# Shaping a minibinder for a dTTP/UTP pyrophosphatase

A tyrosine on a helix of the Bacteroidota dTTP/UTP pyrophosphatase offers a binder both an aromatic ring to lean on and a hydroxyl for hydrogen bonding. Around it lie methionines, a phenylalanine and a stretch of accessible backbone.

Target sequence: MNSNRKLILASNSPRRKELLGQLGLTFEVKVKEVAEDYPEHLQRAQVAEYLANHKAEAYRADLQDEILITADTIVCLDNLVLNKPADEAEACRMLRQLSGKVHEVITGVCLLSQEKKDLFHDITQVHFRSLSEAEISYYVQNYQPYDKAGAYGAQEWMGMVAIDRIEGSYFNVMGLPVHLLYARLEKFTG

Starting minibinder, 64 residues: GLEDFTKEQRKAIFKRHIRNFLKNEPREYTKEEVFQAMKLFFEIGGNKIPEEELRESVEEVFAE

A model of the two together, with the target as the first chain:
Amino acid sequence: MNSNRKLILASNSPRRKELLGQLGLTFEVKVKEVAEDYPEHLQRAQVAEYLANHKAEAYRADLQDEILITADTIVCLDNLVLNKPADEAEACRMLRQLSGKVHEVITGVCLLSQEKKDLFHDITQVHFRSLSEAEISYYVQNYQPYDKAGAYGAQEWMGMVAIDRIEGSYFNVMGLPVHLLYARLEKFTG
Amino acid sequence: GLEDFTKEQRKAIFKRHIRNFLKNEPREYTKEEVFQAMKLFFEIGGNKIPEEELRESVEEVFAE
């Protein structure tokens, strides 16, 4: 990475801060509250890119010489976006939907400066084995995954026991596709 | 967390993720790089990592 421009990460996610820091980059964190609505006709990666872009545009008027990084991670089962569950019943329902199936973790990323924008995504396929009702109930009752898209965390008990296979980047599953991001940043600053 | 599993169960979990990581990442990784990546993966989830068991799992997978 060969730029003297300040990097701004528009995320308070500890995971994204750690992942970006592992690229050896220096950055500041600035967070704005941005609505997470998206048009209903969008599907899969379009949703993730829309959300990353929408977040980035909220900072445009504030940018001078900085390069802004935004990201948004969603969970998709086919064309169904699994948001954060509102309650125990919805969390259990989502986990039943994921049981024995392959779902996608998709992170949209936006790089924004005064003069240009690069909007991209990464997709990781996650294979769940079949889950029993007891396993689903245990996880939801003990981990209360109401702050997690798809009603689970890959690093929590559910992910440890349910994930048979990951196809794609583990870093994307963690919250930021760092290899792709680094390559895009090099191009963006070059 | 990880403390809810026996040592044998934890090693199986570690090896599964190590194998998946090596299969899917775009470059060759050293043992230390794999250890650090897996440590990060589990620690972000709030787990206390039995580092010796994780290192042993990395060694065993690389010996395959």

All structures and binding outcomes described here are computed predictions, not measurements.

The tyrosine is the target's Tyr170, and the binder faces it with helices 1 and 2. Residues numbered above 64 belong to the target, and the rest are the binder's unless stated otherwise. Each round mutates the baseline, the best design so far, and is judged against it.

## Round 1: K23E/N47V

Lys23 in helix 1 sits near the target's Arg165, another positive charge, while the loop residue Asn47 hydrogen-bonds to the backbone of Gln155. Predicted affinity rises, and both mutations enter the baseline.

Glu23 forms a salt bridge with Arg165, Val47 has no lasting contact, and Asn20 gains a bond to the Ile166 backbone. Replacing repulsion with attraction plausibly helps, though neither mutation is tested alone.

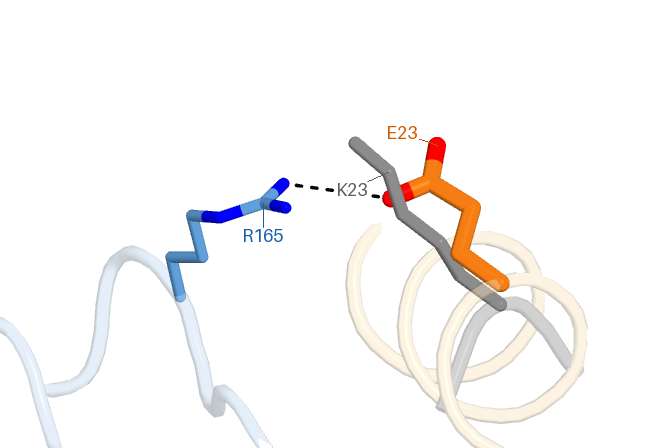
K23E beside the target's Arg165, with the old side chain gray, the new one orange and the target blue. Here and below, any dashes link polar atoms that lie close in one sampled model; the text counts only contacts that most of the models share.

## Round 2: E23D/N24H

Glu23 pairs with Arg165, and its neighbor Asn24 hydrogen-bonds to the target backbone at Ile166 and Gly168. The modelled interaction gets much weaker, so the baseline stands.

Asp23 loses the salt bridge, and His24 keeps the Ile166 bond but not the one to Gly168. The shorter acid may lack reach, and the bulkier ring may fit this backbone poorly.

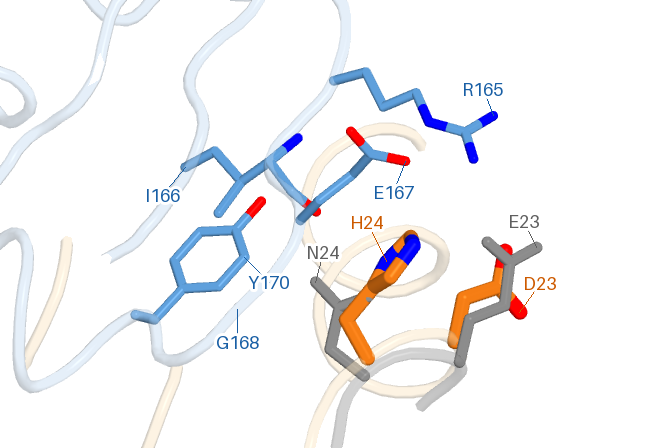
E23D/N24H with the target's Arg165, Ile166, Glu167, Gly168 and Tyr170.

## Round 3: P50F/V58I/E59A

Pro50, Val58 and Glu59 lie in helix 3, without stable contact with the target. The variant is predicted to bind more tightly and becomes the baseline.

The new side chains do not engage the target either. Elsewhere, His17 gains a bond to the Met160 backbone, and Asn20 switches its backbone partner from Ile166 to Asp164. The contacts offer no clear explanation, and the effect may act through the binder's fold.

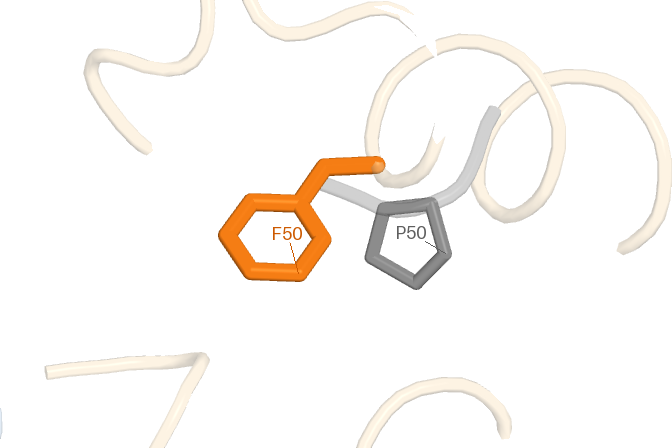
P50F, with no target residue near enough to draw.

## Round 4: V47N/E51Q

Neither Val47 in the loop nor Glu51 in helix 3 touches the target consistently. Predicted affinity falls sharply, and the pair is discarded.

Asn47 and Gln51 also lack partners. The Glu23 salt bridge, which has lapsed in the baseline, returns, but Ile13 leaves Met160, and His17 and Asn20 lose bonds to the target backbone. This suggests an indirect shift of helix 1, of unclear cause.

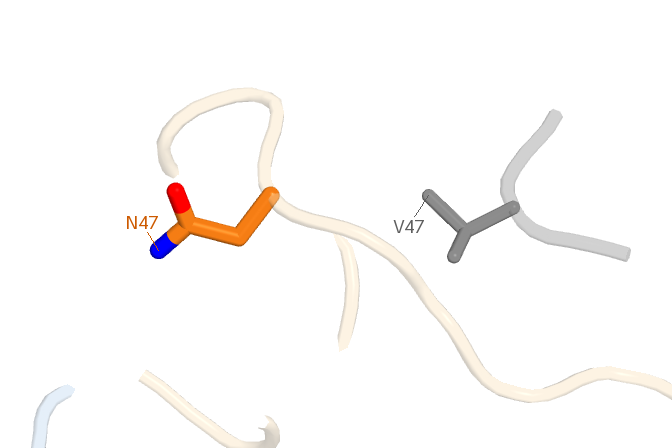
V47N, with the old binder overlaid on the new pose and no target residue close enough to show.

## Round 5: G1D/H17V/F41W

The backbone of Gly1 bonds to Tyr143. His17 in helix 1 touches Ile163 and hydrogen-bonds to Tyr170 and the Met160 backbone, while Phe41 in helix 2 rests against Ala154, Tyr170 and Met174. By the model, this variant is far less likely to bind, and it is dropped.

The binder cannot be placed reliably, so its contacts are unknown. Valine lacks histidine's polar ring, and tryptophan may crowd the space beside Tyr170.

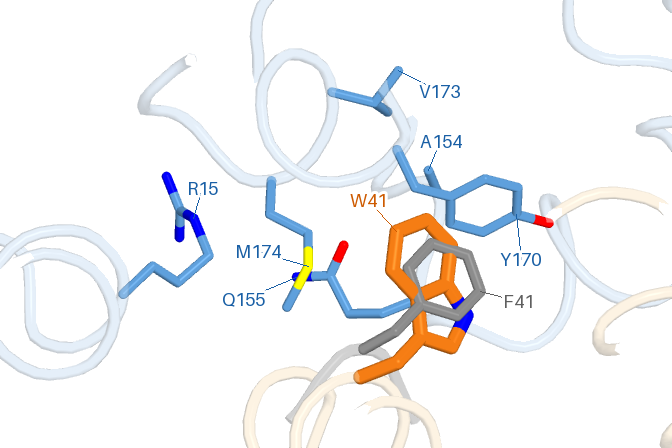
F41W among the target's Ala154, Gln155, Tyr170 and Met174.

## Round 6: H17N/Q36R

His17 links Tyr170 to the Met160 backbone, whereas Gln36 in helix 2 only grazes the target's Gln22. The pair is predicted to diminish binding and is not kept.

Asn17 preserves the Met160 bond but loses Ile163 and Tyr170, and Arg36 finds no regular partner. A small amide seems to do only part of the histidine's job.

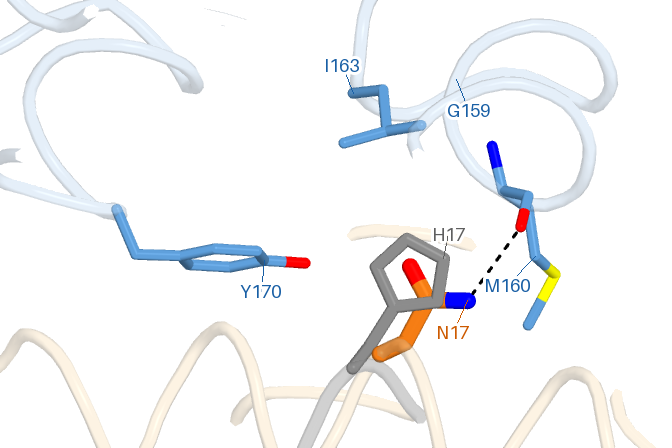
H17N with the target's Gly159, Met160, Ile163 and Tyr170.

## Round 7: N20L/Y29R

Asn20 in helix 1 bonds to the Asp164 backbone and touches Arg165 and Tyr170. The loop residue Tyr29 lies against Phe171 and hydrogen-bonds to His179. Binding becomes much less likely in the model, leaving the baseline unchanged.

No dependable arrangement of the complex emerges. Leucine's side chain cannot hydrogen-bond and arginine has no aromatic ring, so either loss could be responsible.

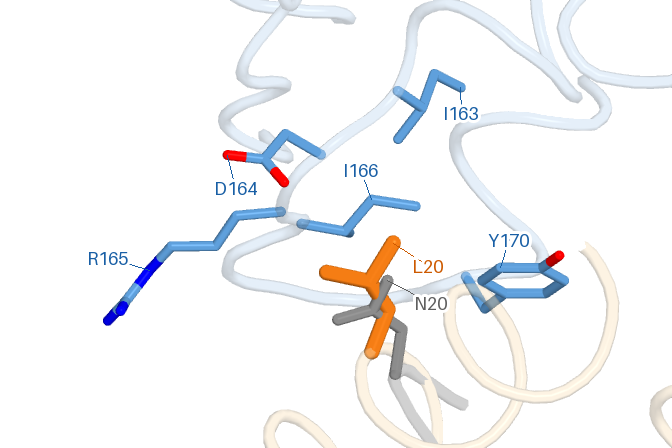
N20L near the target's Asp164, Arg165, Ile166 and Tyr170.

## Round 8: L2V/E43R

Leu2, near the amino terminus, touches Met160. Glu43, in the loop after helix 2, meets Gln155 and forms a salt bridge with the target's Arg15. Predicted affinity is essentially unchanged, and the baseline is retained.

Val2 still reaches Met160, while Arg43 keeps Gln155 but puts a positive charge beside the target's Arg15. The salt bridge may matter little, or new contacts from Leu40 and Phe41 to Gln155 may compensate.

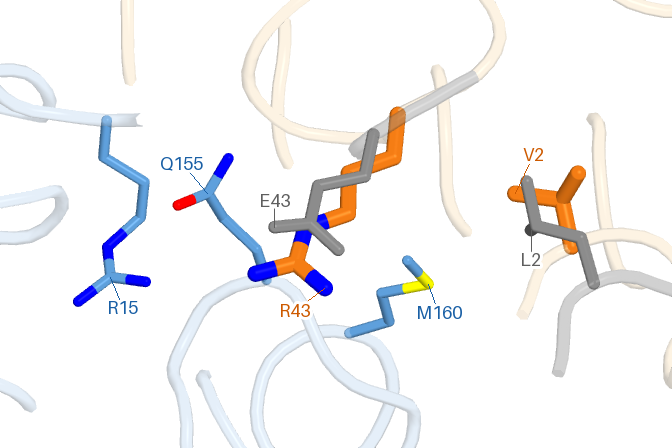
L2V/E43R with the target's Arg15, Gln155 and Met160.

## Round 9: G46D/V47N

Gly46 and Val47 occupy the loop before helix 3 and have no persistent target contacts. The modelled interaction gets stronger, and both mutations are carried forward.

Neither new residue engages the target, but Asp4 now bonds to Tyr143, Phe5 meets Met160, and Asn20 returns to the Ile166 backbone. Aspartate may restrain the loop. Since V47N also features in round 4's decline, the accompanying mutation appears to matter.

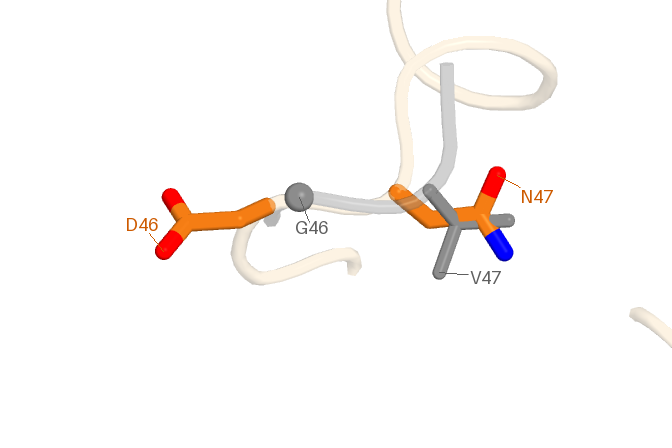
G46D/V47N, with no target residue within drawing range.

## Round 10: F21A/E25F

Phe21 in helix 1 covers Tyr170 and Phe171. Glu25, in the following loop, touches Phe171 and bonds to His179. The variant is predicted to bind far more weakly and is set aside.

Ala21 merely brushes Tyr170, and Phe25 makes no settled contact. Stripping a ring from this aromatic patch probably costs packing that a ring in the loop does not restore.

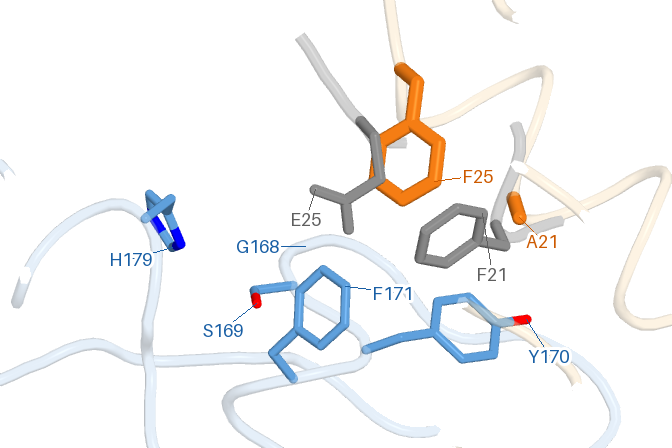
F21A/E25F facing the target's Tyr170, Phe171 and His179.

## Round 11: M38F/L40W

In helix 2, Met38 touches Tyr170, and Leu40 nestles among the target's Arg15, Glu18, Leu19 and Met174. Predicted affinity falls steeply, so neither mutation stays.

Both rings keep the old partners, yet Ala37 loses Phe171, Phe5 loses Met160, and Asn24 loses its Gly168 bond. The added bulk may prevent the rest of the binder from seating closely.

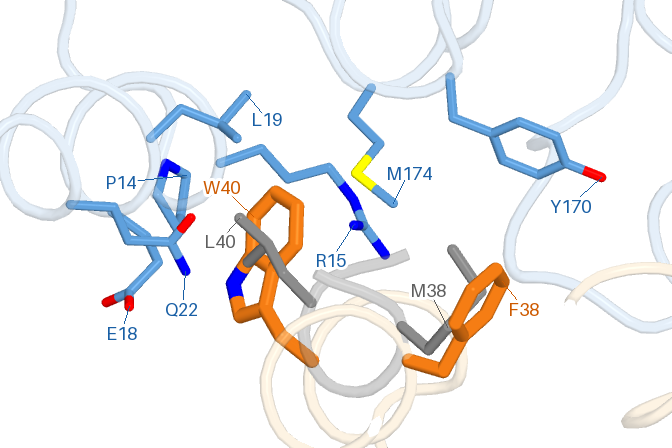
M38F/L40W with the target's Arg15, Glu18, Leu19, Tyr170 and Met174.

## Round 12: H17V/N20M/A37W

His17 and Asn20 both hydrogen-bond to Tyr170, Asn20 also holds the Ile166 backbone, and Ala37 in helix 2 touches Phe171. Together the mutations are predicted to diminish binding greatly, and the baseline holds.

Val17 and Met20 still touch Tyr170, but without hydrogen bonds. Trp37 spreads onto the target's Leu19, Gln22 and Val178, while Met38 leaves Tyr170. Extra hydrophobic surface apparently cannot replace the polar fit.

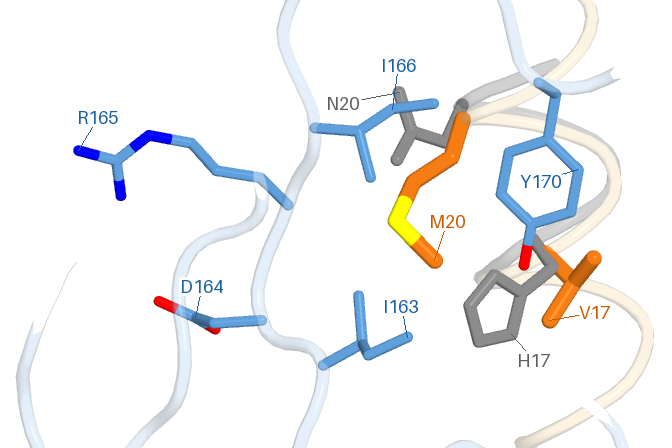
H17V/N20M beside the target's Ile163, Arg165, Ile166 and Tyr170.

## Round 13: H17M/Y29F/K48P

His17 contacts Ile163 and Tyr170, Tyr29 contacts Phe171 and His179, and Lys48 in helix 3 has no regular target partner. The modelled interaction becomes far weaker, and the variant is rejected.

Met17 retains the packing but bonds to Tyr170 only through its own backbone. Phe29 keeps Phe171 and loses the His179 bond. Missing side-chain hydrogen bonds are a likely cause, though proline could also disturb helix 3.

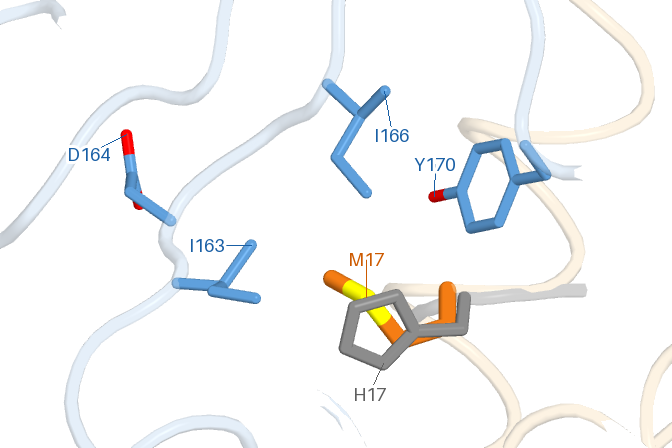
H17M with the target's Ile163, Asp164, Ile166 and Tyr170.

## Round 14: H17I/F41Q

His17 bonds to Tyr170, while Phe41 sits among Ala154, Ile166, Tyr170 and Met174. A large fall in predicted affinity follows, and the baseline remains.

Ile17 touches Met160 and Tyr170 without a hydrogen bond. Gln41 supplies one to Tyr170 but gives up Ala154 and Ile166. An amide is probably a poor substitute for a ring in such nonpolar surroundings, although H17I may share the blame.

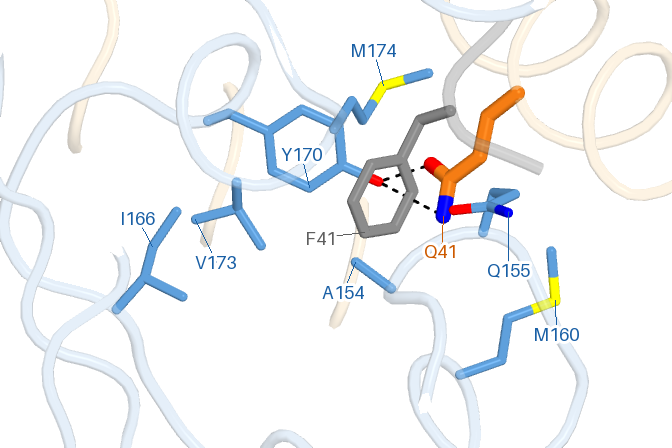
F41Q among the target's Ala154, Gln155, Met160, Ile166, Tyr170 and Met174.

## Round 15: D4Y/H17W/Q36S

Asp4, in the opening loop, bonds to Tyr143, His17 bonds to Tyr170, and Gln36 skims the target's Gln22. This design is predicted to bind much more weakly and is not adopted.

Tyr4 loses the Tyr143 bond and only brushes Tyr138, while Ser36 stays marginal. Trp17 touches Ile163 and Tyr170, but its bond to the tyrosine comes from its backbone. A larger ring seems unable to reproduce histidine's geometry.

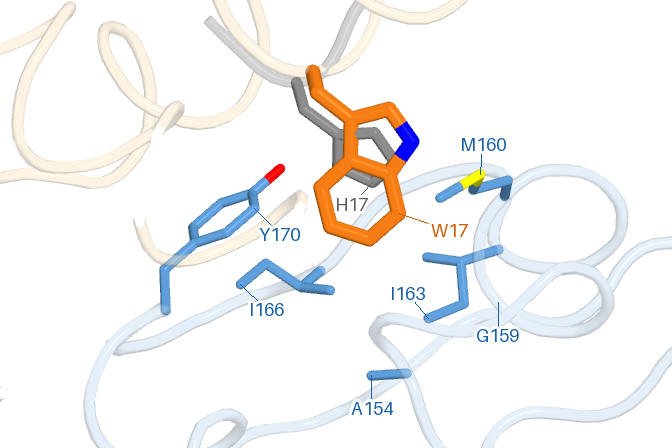
H17W near the target's Met160, Ile163, Ile166 and Tyr170.

## The resulting design

The best design is the baseline from round 9, which is predicted to bind far more tightly than the start. It carries K23E/G46D/P50F/V58I/E59A, with position 47 restored to asparagine.

Final sequence: GLEDFTKEQRKAIFKRHIRNFLENEPREYTKEEVFQAMKLFFEIGDNKIFEEELRESIAEVFAE

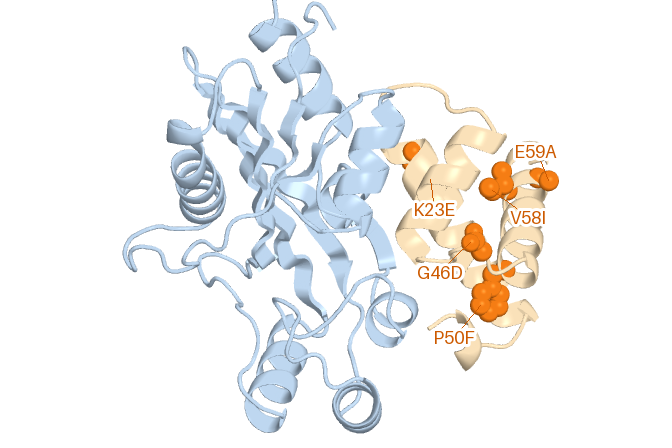
The final complex, with the target pale blue, the binder pale orange and side chains that differ from the start as orange spheres.

## What this target wants from a binder

The predictions favor surrounding the target's Tyr170 with both polar and nonpolar partners. In helix 1, that means histidine at 17 and asparagine at 20 to hydrogen-bond the tyrosine, with Arg16, Asn20 and Asn24 holding the target backbone between Met160 and Gly168. Phenylalanines at 21 and 41 supply aromatic packing, supported by a small Ala37 and the medium-sized hydrophobic Met38 and Leu40.

At the edges, the model favors nonpolar side chains at 2, 5 and 13 against Met160, and hydrogen bonds from Asp4 to Tyr143 and from Glu25 and Tyr29 to His179. Glutamate appears to suit position 23, although its salt bridge comes and goes.

The predictions argue against replacing His17, making position 20 hydrophobic, removing either interface phenylalanine or adding bulk to the contact face of helix 2. Gains come instead at the periphery and in helix 3. Because every round combines mutations, each single-position preference remains an inference.